# Designing a minibinder against the sulfurtransferase TusC

The target is TusC from Hahella: MSAKRLLFVFSNSPFGNALGAEGLDAVLAASVFDQDVTLIFQLDGIYQLMKDGDTADIGIKDHRKGFKALEMYGVDTILVDAMDMEARGITESQLAIPAQPVDRTKITETIHQADAIFTF

The starting binder is: SPLTRRERIKRVHELLLAINKDQPEPLIERFGGSVLDVAEYMVDLMEEKGMSLVESAKFVKEKAKQ

A model of the two together, with the target as the first chain:
Amino acid sequence: MSAKRLLFVFSNSPFGNALGAEGLDAVLAASVFDQDVTLIFQLDGIYQLMKDGDTADIGIKDHRKGFKALEMYGVDTILVDAMDMEARGITESQLAIPAQPVDRTKITETIHQADAIFTF
Amino acid sequence: SPLTRRERIKRVHELLLAINKDQPEPLIERFGGSVLDVAEYMVDLMEEKGMSLVESAKFVKEKAKQ
């Protein structure tokens, strides 16, 4: 059977909740089950990708561990809404992991192609 | 607020239902009669053994091979 295209959309701020951490864990679990995994960060979800030095040192002890986990599991399709980055004054160099800024057309196409979508 | 046990089971259940069927089928045979039973087992591992979701996924996948 062919792998499913699973899309994980991170839209919520990491502060005051554990949704981002739980979403990342779900991404890794989907990879363990050999699914085709894509992440989208949009809106305040972009703050979940920020390096520790650009936010308060709360809840994220070592951003390199998060980066290593994604890389180690072969998760490399990580998209960030470019308009939401610009609106927040966030540059690529401020992100803790390699992520691709994309336009809304790419976001829409990615959502359309997904077999299932999970939000965080 | 952290997810309740019921909410965590629902999320794991939805994940298992979304993957291609050849992945959960051996788990069902080993750990229960349904995808929901597997999800509950994985959440039990998380809550009782302190596993992360990904650790519980690795554990059940490895056990299903034995």

All structures here are computed, and the effect of each substitution is inferred from those predictions rather than measured.

1. What are S52E and A57F likely to do to binding? Likely diminish it greatly, so the starting design stays. The binder's A57, in helix 4, nestles against target A29, V32 and F33, while loop residue S52 only grazes target D25. The variant has no reliable placement. Phenylalanine may be too bulky, and glutamate may repel D25, but the effects cannot be separated.

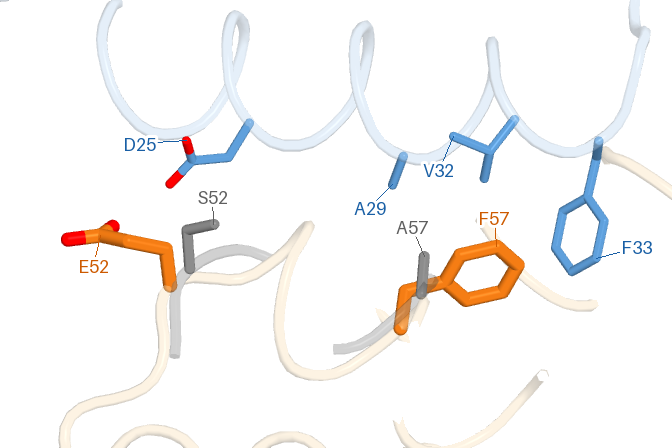
A57F and S52E near target D25, A29, V32 and F33, with old side chains gray, new ones orange and target residues blue. Throughout, dashed lines are the polar contacts of just the one model drawn; a bond that most other predictions lack is treated as absent in the text.

2. Is binding preserved in the S1Q, K61V variant? No, it is predicted to fall sharply, and both are dropped. Binder position 1 makes no lasting contact either way. K61, in helix 4, hydrogen-bonds to the backbone of target V32 and forms a salt bridge with D34. Valine offers only nonpolar contact with V32 and F33, so the lost polar bonds are the likelier cause.

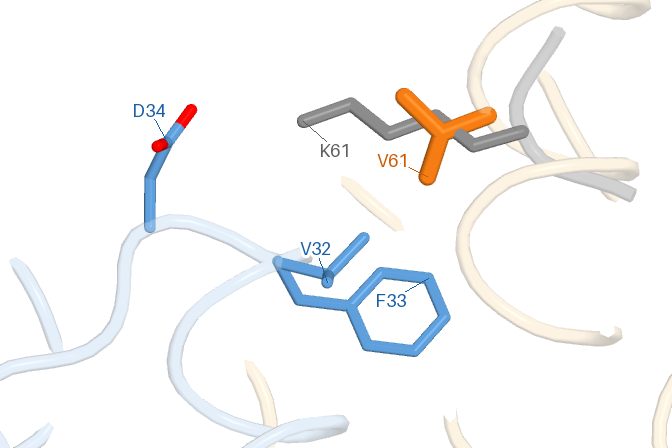
K61V beside target V32, F33 and D34.

3. What would you expect I19A and S52D to do to binding strength, if anything? Probably weaken it severely, so neither is kept. The binder's loop residue I19 rests on target F33 and Q35, and the variant cannot be placed with confidence. Alanine may leave F33 poorly covered, while aspartate would bring negative charge near target D25.

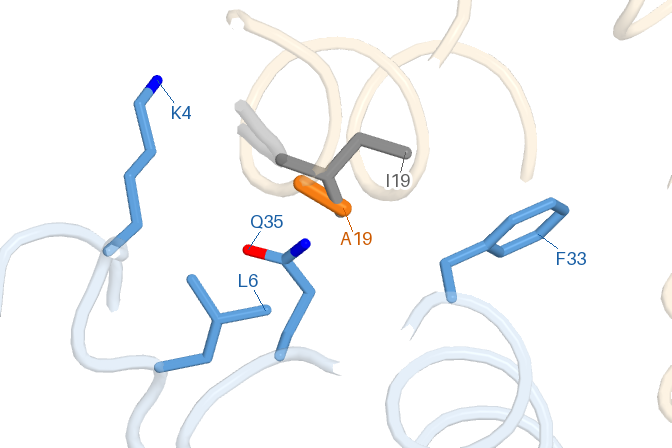
I19A among target K4, L6, F33 and Q35.

4. How does binding shift, if at all, with E14A and V54A? It shifts upward in the prediction, making this the best design so far. Binder position 14, in helix 1, skims target F118 before and after. At 54, in helix 4, alanine retains valine's contacts with target L28 and Y73 and adds a backbone hydrogen bond to D25. Binder M42 also reaches target F33, though A57 loses A29. Closer seating or removal of an acid might help, but neither substitution can be credited alone.

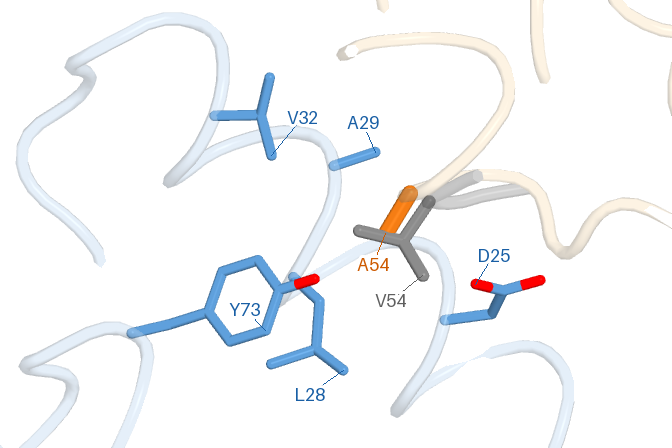
V54A facing target D25, L28, A29, V32 and Y73.

5. If N20S and D22E were made, would you call the result a stronger or weaker binder? Stronger, as modelled, and both carry forward. In the binder's loop, S20 keeps asparagine's hydrogen bonds to target Q35 while giving up contact with S2. In helix 2, E22 reaches target M1, where D22 had no lasting partner. Its extra length may help, although the contacts change too little to explain the gain fully.

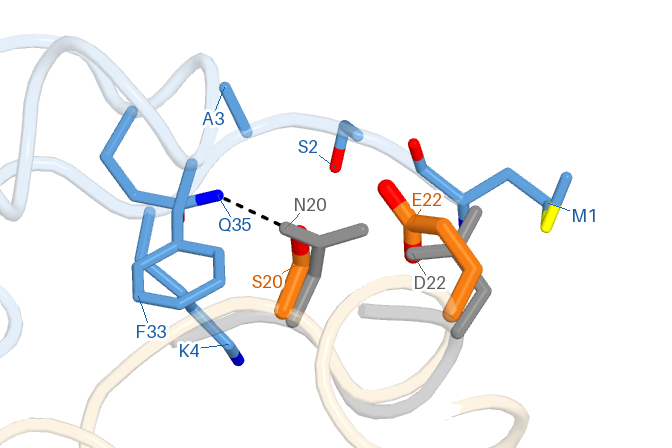
N20S and D22E near target M1, S2 and Q35.

6. How would R11F, K21P and P24S change the binder's engagement with the target? They strengthen predicted engagement, and all join the best design so far. In binder helix 1, R11 lies against target F120, whereas F11 spreads across A26, F118 and F120. An aromatic ring plausibly suits this hydrophobic patch better than a charged group. In helix 2, P21 brushes target K4 and position 24 stays uninvolved. Binder Q23 also trades a hydrogen bond to target F33's backbone for one to D34, and A57 regains A29. F11 is the most visible change, but it is not tested alone.

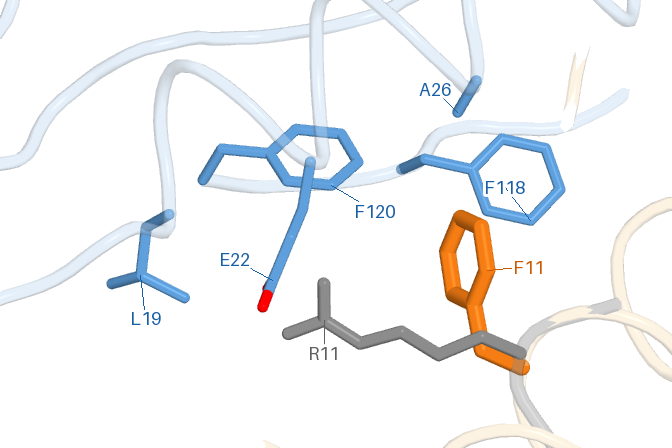
R11F against target A26, F118 and F120.

7. What are F11N, L15P and S20G likely to do to binding? Likely diminish it drastically, and they are discarded. No dependable complex emerges. Binder F11 and L15 both cover target F118, and S20 bonds to Q35. Asparagine removes the aromatic surface, proline probably disrupts helix 1, and glycine may loosen the loop, so any of them could contribute.

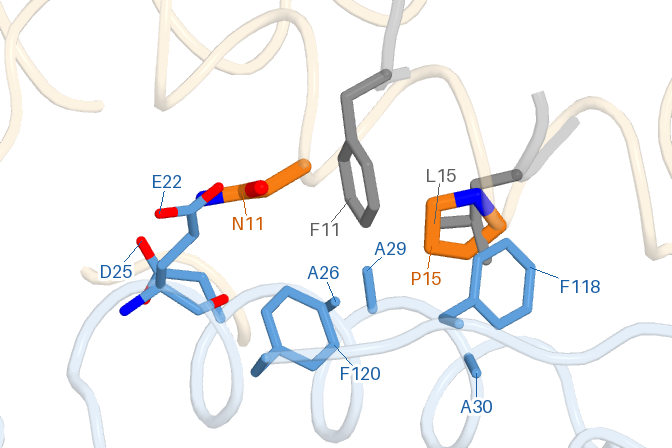
L15P and F11N near target A26, F118 and F120.

8. Is binding preserved in the S1I, A57N variant? No, a steep drop is predicted, and the best design so far stands. The variant has no reliable placement. Since binder S1 has no stable partner, suspicion falls on N57, which puts a larger, polar group against the nonpolar target residues A29, V32 and F33.

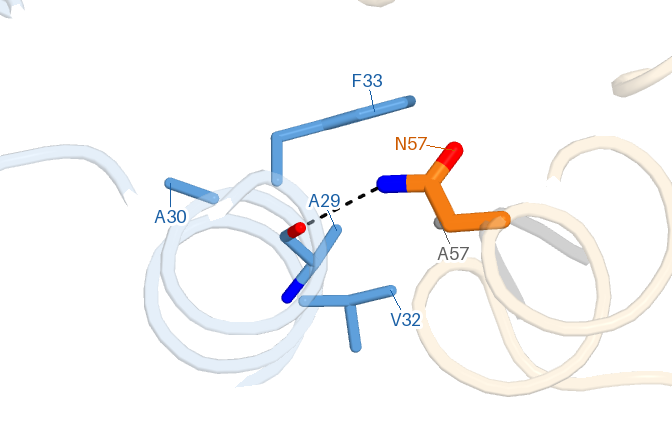
A57N beside target A29, V32 and F33.

9. What would you expect L3Y and A54V to do to binding strength? Probably nothing, and they are not adopted. Tyrosine at binder loop position 3 leans on target E22 as leucine does. Restored V54 keeps the backbone bond to target D25 and the L28 contact, adding contact with D25, A29 and Y73. That bond evidently does not require alanine, and the wider contact brings no apparent benefit.

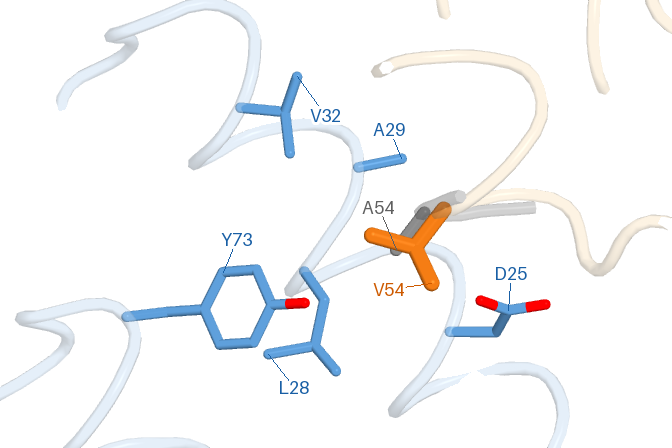
A54V facing target D25, L28, A29 and Y73.

10. How does binding shift with A57L and K58R? It shifts far downward in the model, so both are set aside. Binder L57 still meets target A29, V32 and F33. Its neighbor R58 only skims V32 and Y73, where lysine lay against both and hydrogen-bonded to Y73. Binder K61 and Q23 also lose their bonds to target D34. Leucine's bulk may displace helix 4, though arginine could share the blame.

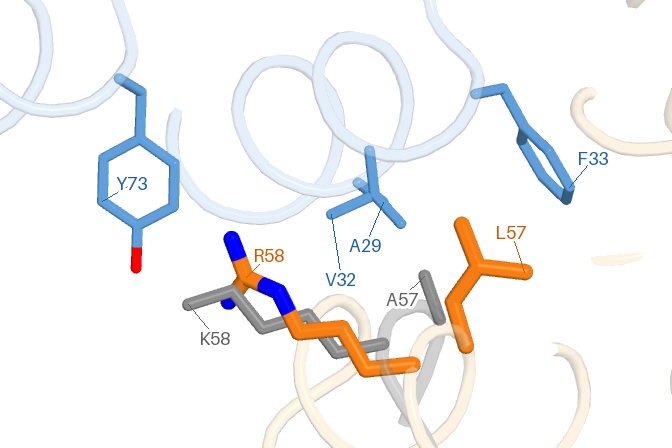
A57L and K58R beside target A29, V32, F33 and Y73.

11. With A18S, P21Q and S52K, would you call the binder stronger or weaker? Neither; its predicted binding is comparable, and the best design so far is unchanged. Binder S18, in helix 1, touches target F118 as alanine does. Q21 gives up a faint contact with target K4, and K52 only grazes D25, forming no salt bridge. These positions seem to tolerate these polar residues.

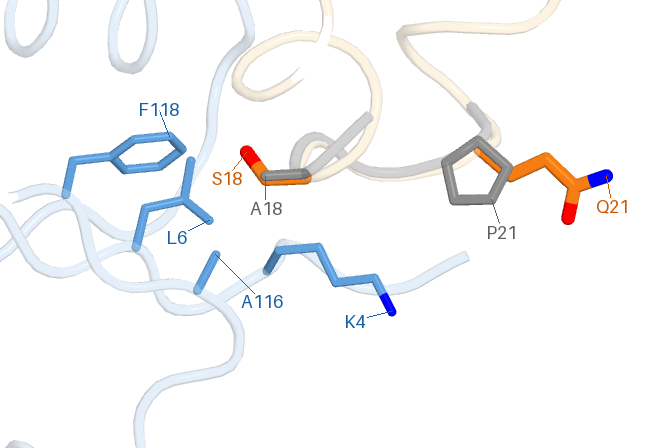
A18S and P21Q near target K4 and F118.

12. How would P21K and K49E change engagement? They leave predicted engagement about the same and are not carried forward. Binder K21 loses proline's glancing contact with target K4, while position 49, in helix 3, has no lasting target partner with either charge. This suggests that proline contributes little to the gain in trial 6.

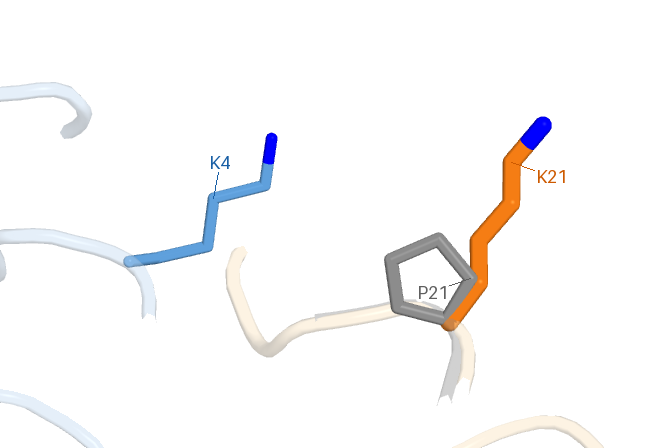
P21K near target K4.

13. What are L3M and A57D likely to do to binding? Likely diminish it greatly, so neither stays. The model finds no convincing placement. Methionine is a mild replacement at binder position 3, which has already tolerated tyrosine. Aspartate is the stronger suspect, since it would bury a charge against target A29, V32 and F33.

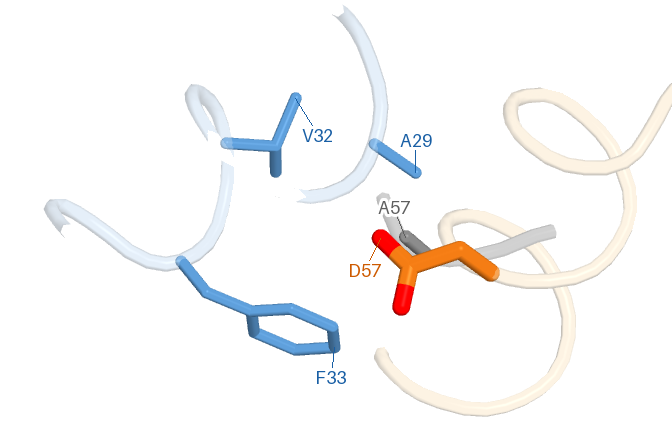
D57, from the A57D substitution, beside target A29, V32 and F33.

14. Is binding preserved in the L3R, P21W variant? Yes, it is essentially preserved in the prediction, though the variant is not adopted. Binder R3 keeps the contact with target E22 and adds a salt bridge, while W21 finds no stable partner. The new charge pair may bring little because water competes for such groups at an interface's edge.

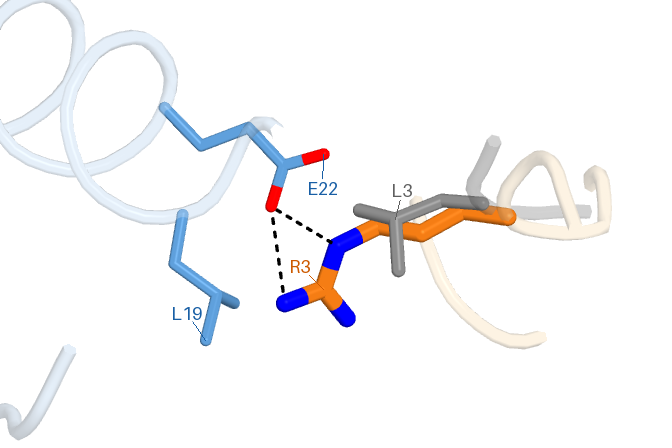
L3R near target L19 and E22.

15. What would you expect S52T and A54V to do to binding strength? Probably nothing, so the best design so far remains. Binder T52 brushes target D25 just as serine does, and V54 again keeps its backbone bond to D25 while adding contact with D25, A29 and Y73. This second neutral return to valine hints that E14A matters more in trial 4, although the surrounding sequence has since changed.

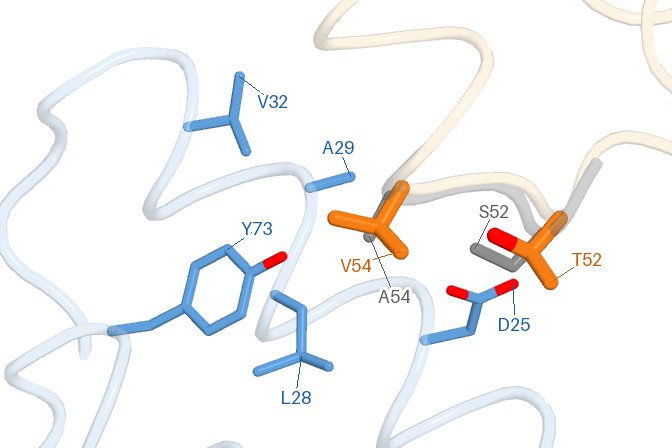
A54V and S52T near target D25, L28, A29 and Y73.

16. How does binding shift with I19A and S52P? It is predicted to shift sharply downward, and both are rejected. Binder A19 still touches target Q35 but loses F33. Binder S20 loses its hydrogen bonds to Q35, although L15 gains a backbone bond there, and A18 moves from target F118 to L6. P52 still grazes target D25. Together with trial 3, this suggests that isoleucine anchors the loop, though both trials also alter position 52.

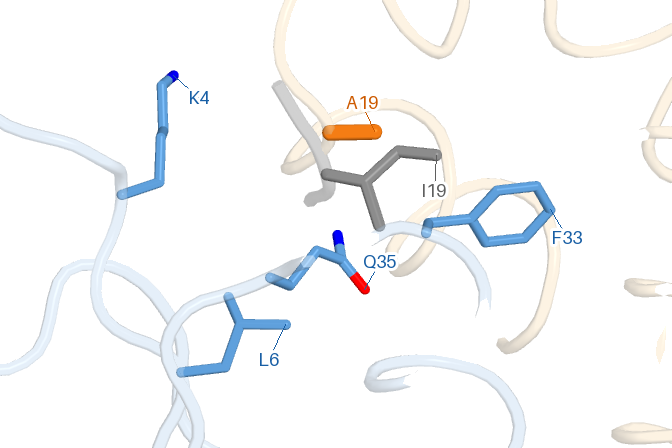
I19A near target K4, L6, F33 and Q35.

The best design overall comes from trial 6. It carries R11F, E14A, N20S, K21P, D22E, P24S and V54A, and is predicted to bind far better than the start, with a confidently modelled interface.

Its sequence is: SPLTRRERIKFVHALLLAISPEQSEPLIERFGGSVLDVAEYMVDLMEEKGMSLAESAKFVKEKAKQ

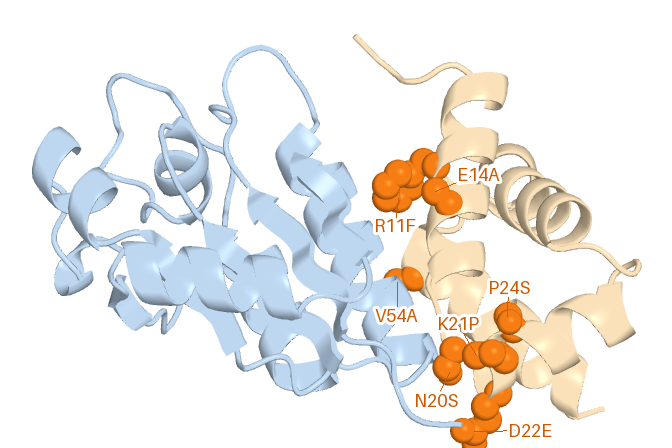
The final complex, with the target pale blue, the binder pale orange and the side chains that differ from the start shown as orange spheres.

The predictions favor a binder that covers two hydrophobic areas of TusC. Target F118 and F120 suit an aromatic residue at binder position 11, supported on F118 by L15 and A18. Target F33 is surrounded by binder L16, I19, Q23, L27, M42 and A57. Position 19 appears to need a substantial hydrophobic side chain and position 57 a very small one, since every variant with a larger residue there fares much worse, albeit always alongside another substitution.

Around these areas, the favored design has polar links from binder S20 to target Q35, from Q23 and K61 to D34, from K58 to Y73, and from the backbone of L53 and A54 to D25. Position 54 accepts alanine or valine, and positions 3, 21 and 49 appear permissive. The predictions argue against enlarging A57, shrinking I19, replacing K58 or K61, or putting proline in the middle of helix 1. Acids or proline at 52 also call for caution, though they appear only beside other suspect substitutions.